# Editing a minibinder against a thioredoxin-dependent peroxiredoxin

The target is a thioredoxin-dependent peroxiredoxin from Synechococcales.

Target sequence: MSLDIGEKIPYFSLADQEGKQRSNKDIKGKPLVLFFYPKDDTPGCTAEACGFRDKYDLFQIFGAVVWGVSNDSQDSHRKFADKNKLPFPLLCDEDNSLRKQFGVPKVLGLIDGRVTFIMDSEGIIRYVFNDLLNGPQHVTEALRVLENIR

Starting binder, 67 residues: SLREIVAILKVIRAIVKAEKERVQAIYDAHPDDQDILIPVDFLYISEDFLTKLIPKLNEEIAERENQ

The two are predicted to dock like this:
């Protein structure tokens, strides 16, 4: 079952594209935007990631941490981030453990979904945006929510 | 038959791949156009679905032939 508004996110720790462990315990006191996307290098995922990149200064003004998540390998994430000059971590969820912890379902039983969780500075989920086909809208929704929880 | 379904799905995947490549080229010429982005991303998702489905069906065929 998907985690929902009002729930505190569980502890997690995953390597990013550079092999650095990223954990929600290390960002205590900061809002977190955690966006799950289907696959590196597809047009929708690229548009979504580049949208977060293009608005990254706004996320920093809100004091928010932005992390992307997919089940691609570390090497794939590194290439994707380098190609698109992504300034934020991409977490390597190769076995879908984090996706399962957050309850992000497979679409049609086979396709990893596109879902963004926005947590406040206490790690409480304030919004969940689920839209497989509109990657850039995830950026818009995240900024809207962060503005309202300031 | 299940073999005939897989054969049809492979043809559909080839058609989806060709259309994906055609629409990708249009998107490359018009980046950030949502009227092009949503369709091209749908084609990527469709190809990915078929790529995951076909091996599962082939496993089912192999299981049935081992009975």
């Amino acid at each position: 079952m998907s985690l929902d508004i009002g729930e505190k996110i569980p502890y997690f720790s995953l390597a990013d594209q550079e092999g650095k462990q990223r954990s929600n315990k290390d960002i205590k006191g900061k809002p977190l935007v955690l966006f799950f996307y289907p696959k590196d290098d597809t047009p929708g995922c690229t548009a979504e990631a580049c949208g977060f990149r293009d608005k990254y200064d706004l996320f920093q003004i809100f004091g928010a941490v932005v992390w992307g998540v997919s089940n691609d390998s570390q090497d794939s994430h590194r290439k994707f981030a380098d190609k698109n000059k992504l300034p934020f971590p991409l977490l390597c969820d190769e076995d879908n453990s984090l996706r399962k912890q957050f309850g992000v379902p497979k679409v049609l039983g086979l396709i990893d979904g596109r879902v963004t969780f926005i947590m406040d500075s206490e790690g409480i989920i304030r919004y969940v945006f689920n839209d497989l086909l509109n990657g850039p809208q995830h950026v818009t929704e995240a900024l809207r929510v962060l503005e309202n929880i300031r | 038959s299940l073999r005939e379904i897989v054969a049809i799905l492979k043809v559909i995947r080839a058609i989806v791949k060709a259309e994906k490549e055609r629409v990708q080229a249009i998107y490359d010429a018009h980046p950030d156009d949502q009227d092009i982005l949503i369709p091209v991303d749908f084609l990527y998702i469709s190809e990915d679905f078929l790529t995951k489905l076909i091996p599962k069906l082939n496993e089912e065929i192999a299981e049935r032939e081992n009975q």

Every structure and outcome here is a computer prediction, not a laboratory measurement.

## F49→Q

Is F49→Q bad news for predicted binding? Yes, it suffers relative to the starting design, which is the baseline until an edit improves on it.

F49, in the binder's second helix, rests against the target's L108, L110 and I111. With glutamine there, the binder cannot be placed reliably. A polar amide is probably a poor substitute for an aromatic ring on this greasy loop, and F49 stays.

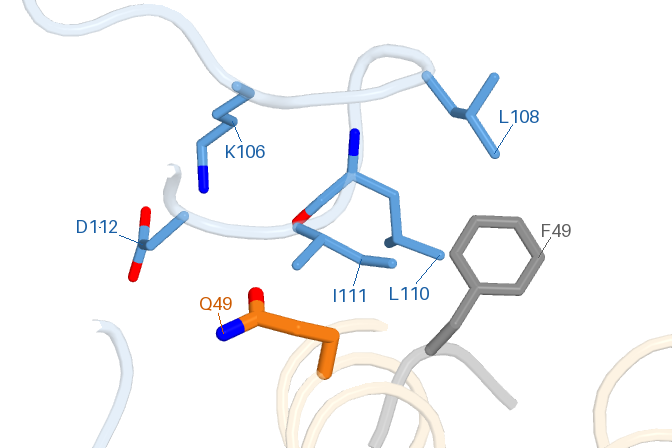
F49→Q beside the target's L108, L110 and I111, with the old side chain in gray, the new one in orange and target residues in blue. Only one of the repeated predictions is pictured each time, with dashes for its possible hydrogen bonds; the text follows the consensus of the predictions, so the two can differ.

## V40→Q

How is predicted binding affected by V40→Q? Negatively.

V40, also in the second helix, lies against the target's P43, and the glutamine design has no dependable bound position. Proline offers a nonpolar ring and no backbone NH, so it likely prefers a hydrocarbon neighbour. The baseline keeps valine.

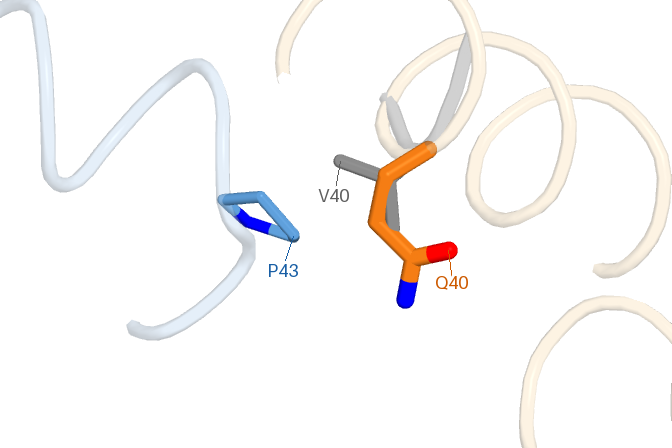
V40→Q beside the target's P43.

## D41→E

Would swapping the baseline for the D41→E design improve predicted binding? Yes, by a large margin.

In the binder's second helix, D41 touches the target's G44, hydrogen-bonds to its backbone and forms a salt bridge with the target's R114. E41 keeps all of this, adds a hydrogen bond to the target's T42 and leans on its L133. Glutamate carries the same charge one carbon farther out, which plausibly gives it a better reach into this polar site.

Elsewhere, the binder's I38 now meets the target's N134, and the binder's D48 forms a salt bridge with the target's K39. This design becomes the baseline.

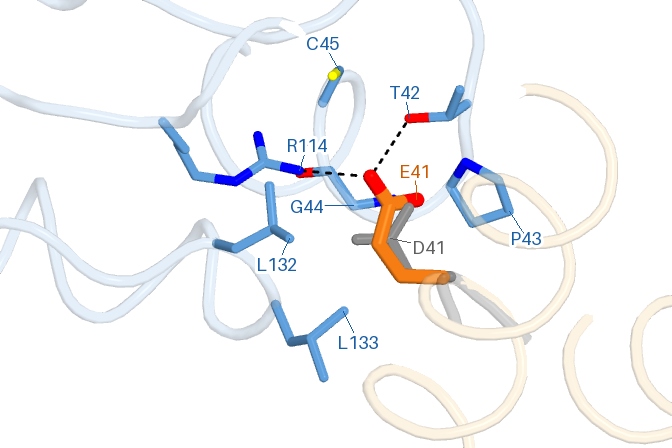
D41→E among the target's T42, G44, R114 and L133.

## Q34→L/I45→L

Is Q34→L/I45→L expected to improve binding, or is it a liability? It improves predicted binding.

Both positions are in the second helix. The binder's Q34 only grazes the target's N134 and P136, whereas L34 settles against P136, a natural nonpolar partner. The binder's I45 contacts the target's I111 and L132; L45, branched differently, keeps L132 and exchanges I111 for P38.

Either edit could account for the gain, since neither is tested alone. Both join E41 in the new baseline.

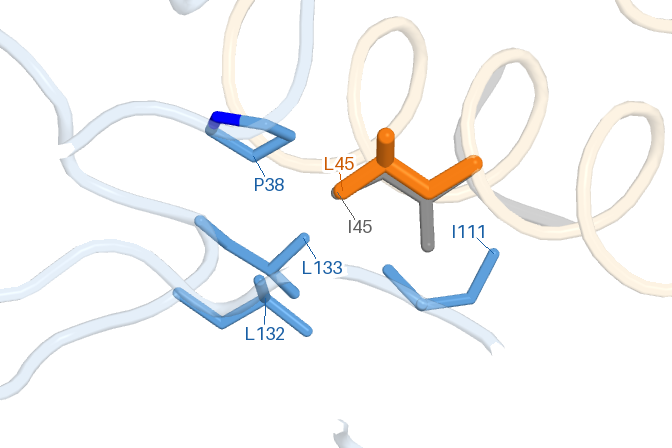
I45→L among the target's P38, I111, L132 and L133.

## I12→V/K52→L

Is predicted binding lost with I12→V/K52→L? No, it is about the same.

Position 12, in the binder's first helix, has no lasting contact with the target as either residue. Position 52, in the second, touches the target's L110 as lysine or leucine. Lysine's hydrocarbon stem may already supply what that contact needs. Neither edit is kept.

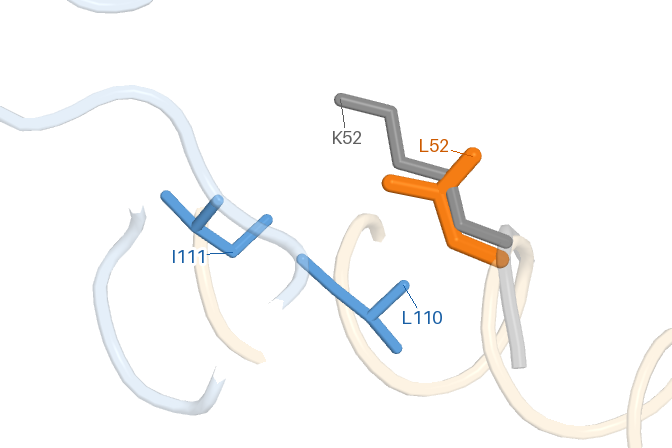
K52→L near the target's L110 and I111.

## E21→D

Is predicted binding gained or reduced with E21→D? Neither; it is essentially unchanged.

This first-helix position makes no stable contact with the target before or after the edit. Acid length, so important at the binder's position 41, seems to matter little without a partner to reach. E21 remains.

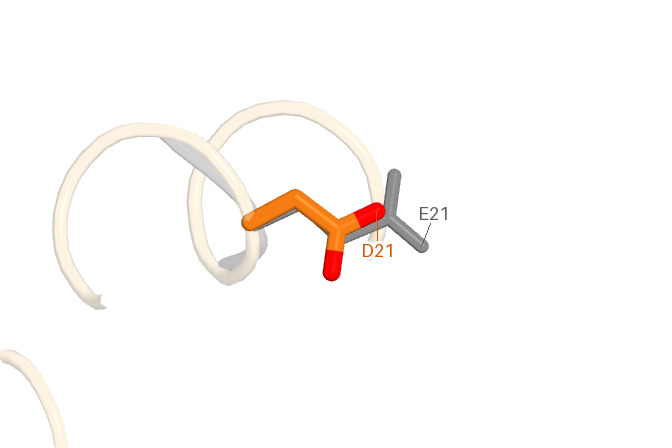
E21→D, with no target residue close enough to draw.

## L37→M

Does L37→M spell trouble for binding? Yes, binding is predicted to suffer.

L37, in the binder's second helix, nestles against the target's P43, A47 and P136. Methionine retains the prolines but loses A47. Both side chains are hydrophobic, so shape is the likely difference: branched leucine appears to fill this spot better than a slender, flexible chain. The baseline keeps L37.

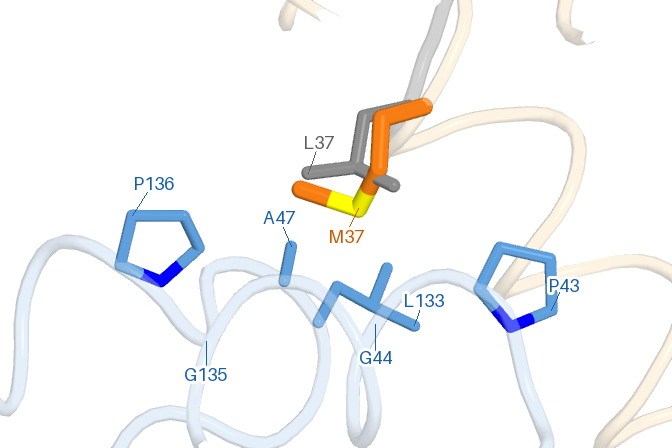
L37→M among the target's P43, A47 and P136.

## A25→K

What does A25→K do to predicted binding? Not much.

Neither alanine nor lysine at this first-helix position engages the target consistently. The added positive charge apparently finds nothing there to attract or repel, and the edit is dropped.

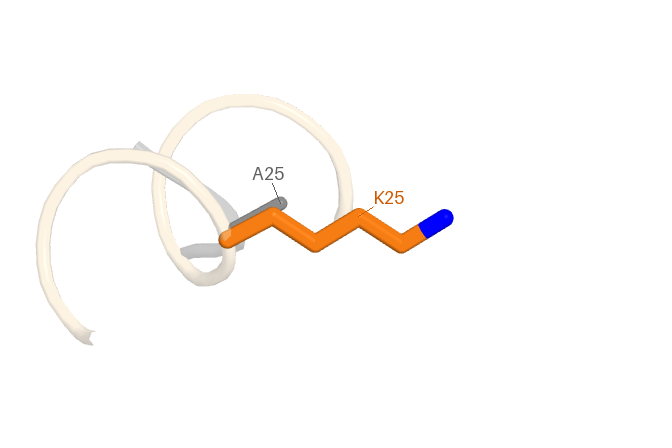
A25→K, with no target residue near enough to show.

## K52→L

Would trading the baseline for the K52→L design give stronger predicted binding? No, it is a lateral move.

Tested alone, leucine again meets the target's L110, just as lysine does. Removing the charge brings no new partner and no clear benefit, which suggests that the earlier pairing with I12→V hid no gain. K52 stays.

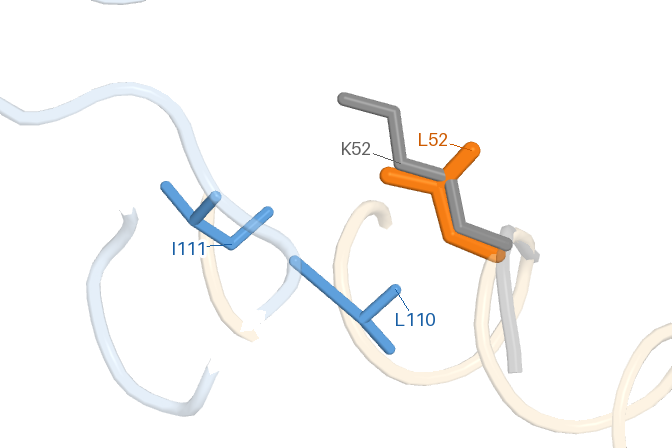
K52→L beside the target's L110 and I111.

## V40→L/K52→L

Does V40→L/K52→L help predicted binding, or hurt it? Neither; the pair is neutral.

The binder's L40 takes over valine's contact with the target's P43, and its L52 stays on the target's L110. Considered alongside V40→Q, this suggests that nonpolar character matters more than exact size at position 40. The baseline is unchanged.

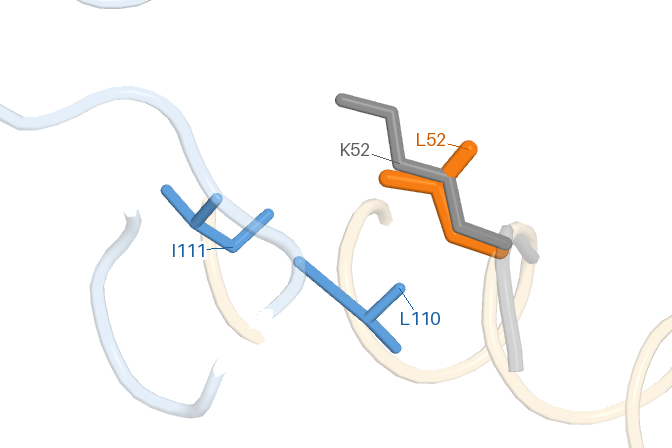
K52→L, one edit of the pair, near the target's L110 and I111.

## L53→F

Is binding expected to be lost with L53→F? No, it is roughly preserved.

Leucine and phenylalanine at this second-helix position both lie against the target's L110. The ring fits but reaches nothing new, so the extra bulk seems to go unused. L53 is retained.

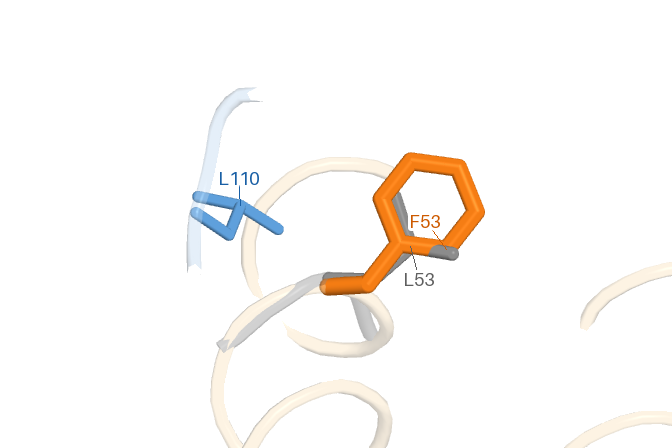
L53→F beside the target's L110.

## E41→S/Y44→T

Does predicted binding rise or fall with E41→S/Y44→T? It falls sharply.

The binder's S41 merely brushes the target's P43, G44 and L133, without glutamate's hydrogen bonds to T42 and G44 or its salt bridge to R114. One helical turn along, the binder's Y44 covers the target's T42 and P43, but the smaller T44 reaches only T42. The salt bridge from the binder's D48 to the target's K39 also disappears.

Losing E41's polar network is a plausible cause, though the two edits cannot be separated here. Both are discarded.

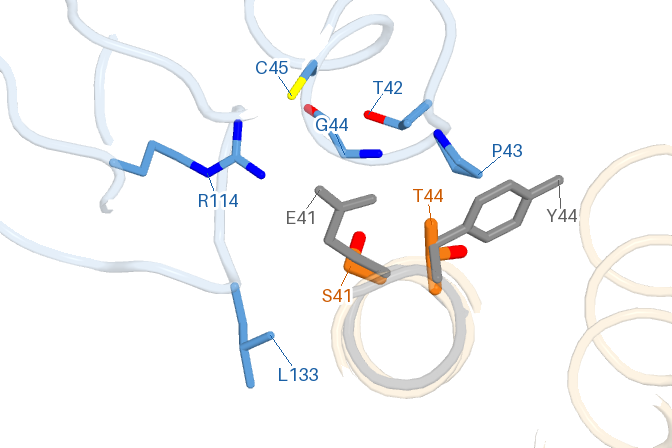
E41→S/Y44→T near the target's T42, P43, G44, R114 and L133.

## I12→V/V40→L

Is I12→V/V40→L bad news for predicted binding? No, it is neutral news.

The binder's position 12 still has no regular partner on the target, and its L40 again sits against the target's P43. This second result supports the view that leucine is tolerated at 40 without offering an advantage. Neither edit is carried forward.

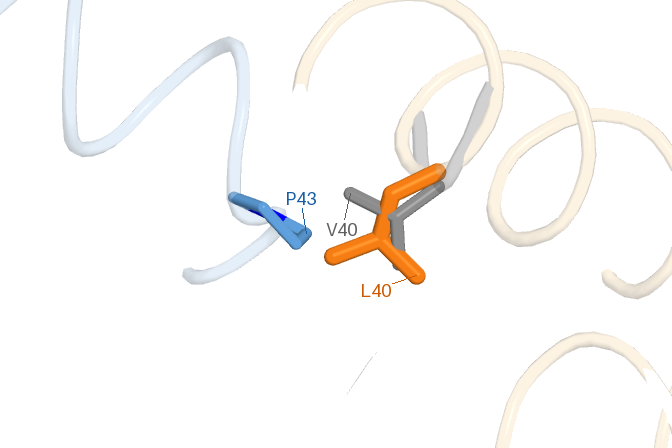
V40→L beside the target's P43.

## E41→M/F49→L

How does predicted binding respond to E41→M/F49→L? Very badly.

No trustworthy complex emerges, so the new contacts are unknown. Methionine has no charge to pair with the target's R114, and leucine offers less surface than phenylalanine to the target's L108, L110 and I111. Either could contribute, so this design does not show whether L49 alone is acceptable. The baseline stands.

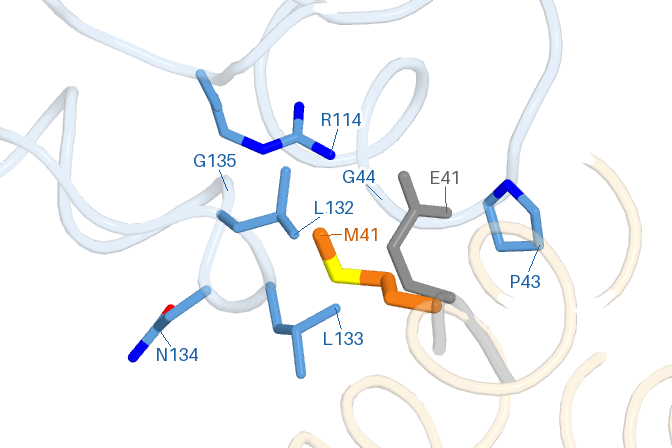
E41→M laid onto the baseline's pose, near the target's G44, R114 and L133.

## E41→L

Would replacing the baseline with the E41→L design improve predicted binding? No, it is a major setback.

This edit alone leaves the binder's placement uncertain. Leucine could in principle match glutamate's contact with the target's L133, but its side chain cannot hydrogen-bond to T42 or G44, or balance the charge of R114. Those polar interactions therefore appear central to the interface, and E41 stays.

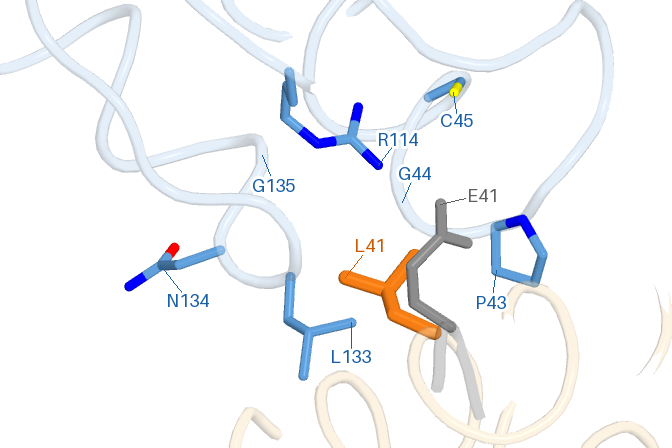
E41→L laid onto the baseline's pose, near the target's G44, R114 and L133.

## E41→I/K52→M

Is E41→I/K52→M an asset to predicted binding, or a liability? It is a serious liability.

The binder again has no well-defined position on the target. Isoleucine lacks the carboxylate that serves the target's T42, G44 and R114. Since position 52 tolerates leucine beside the target's L110, the edit at 41 is the likelier cause, although M52 is not tested alone. Neither is adopted.

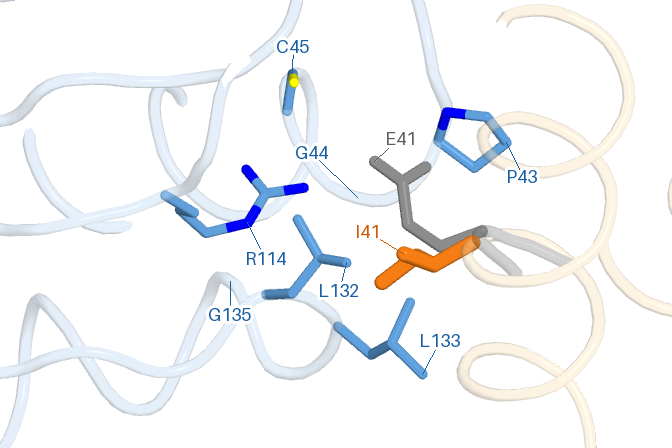
E41→I superimposed on the baseline's pose, near the target's G44, R114 and L133.

## L45→E

Is predicted binding lost with L45→E? Yes, it declines steeply.

The binder's L45 fits against the target's P38 and L132, and with glutamate the bound arrangement becomes unreliable. Burying a charge against these nonpolar residues would mean stripping away its water, a probable cost. The side chain that suits position 41 thus seems ill-suited just one turn away, and L45 stays.

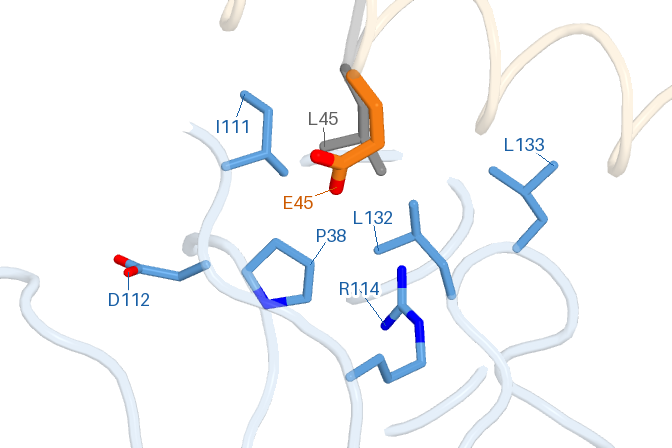
L45→E laid onto the baseline's pose, near the target's P38, I111 and L132.

## E41→I/L45→Q

Is predicted binding gained or reduced with E41→I/L45→Q? Greatly reduced.

This design yields no credible placement. It puts a hydrocarbon where the baseline meets the target's T42, G44 and R114, and a polar amide where it meets P38 and L132. Both look mismatched, but their shares of the loss are unknown, and the pair is set aside.

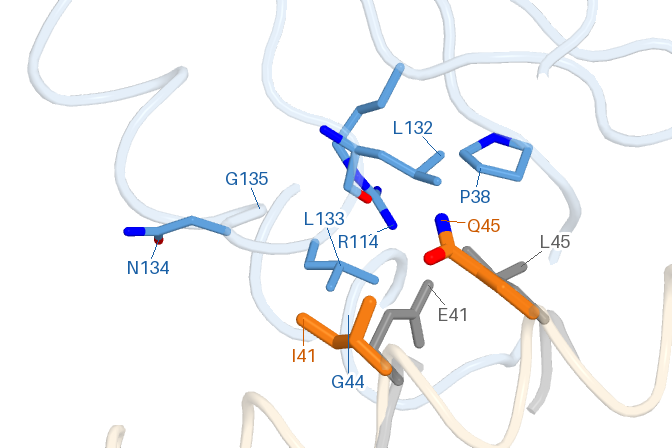
E41→I/L45→Q laid onto the baseline's pose, near the target's P38, G44, R114 and L132.

## D48→W

Is D48→W bad news for predicted binding? No, it makes little difference.

D48, in the binder's second helix, forms a salt bridge with the target's K39 and touches its I111. Tryptophan gives up the bridge but spreads across the target's P38, K39 and I111. The added packing may offset the lost charge pair, or the bridge may contribute little. The baseline keeps D48.

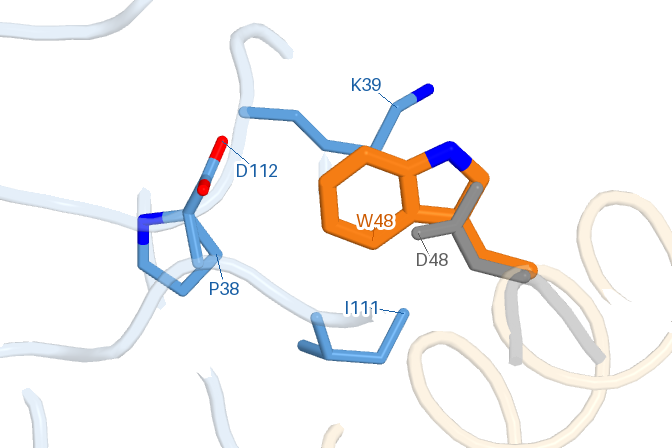
D48→W among the target's P38, K39 and I111.

## The best design

The best design carries Q34→L/D41→E/I45→L. It is predicted to bind far better than the starting design, and its interface is modelled with confidence.

Final sequence: SLREIVAILKVIRAIVKAEKERVQAIYDAHPDDLDILIPVEFLYLSEDFLTKLIPKLNEEIAERENQ

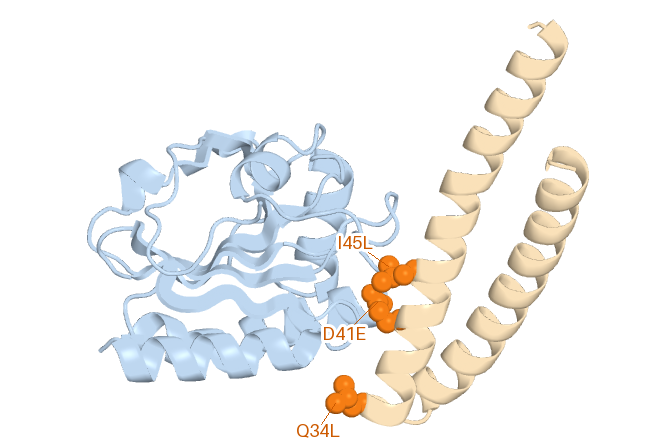
The whole final complex, with the target in pale blue, the binder in pale orange and the side chains that differ from the start as orange spheres.

## What this target wants from a binder

The predictions favor a helix that presents one well-placed acid amid nonpolar side chains. That acid is the binder's E41, which bonds to the target's T42, G44 backbone and R114. Aspartate serves much less well, and every design with an uncharged residue here fares far worse.

Around it, the predictions favor leucine at binder position 37 for the target's P43, A47 and P136; valine or leucine at 40 for P43; and phenylalanine at 49 for L108, L110 and I111. Leucines at 34 and 45 are favored as a pair, the first meeting the target's P136 and the second its P38 and L132.

The binder's Y27, I38, F42, Y44 and K56 also touch the target, but their individual worth is untested. Binder positions 48, 52 and 53 accept the larger or less polar residues described as neutral above, and the edits at 12, 21 and 25, which lack steady target contacts, change little.

The modelled outcomes argue against removing the acid at binder position 41, putting a charge at 45, placing glutamine at 40 or 49, or exchanging the branched leucine at 37 for methionine.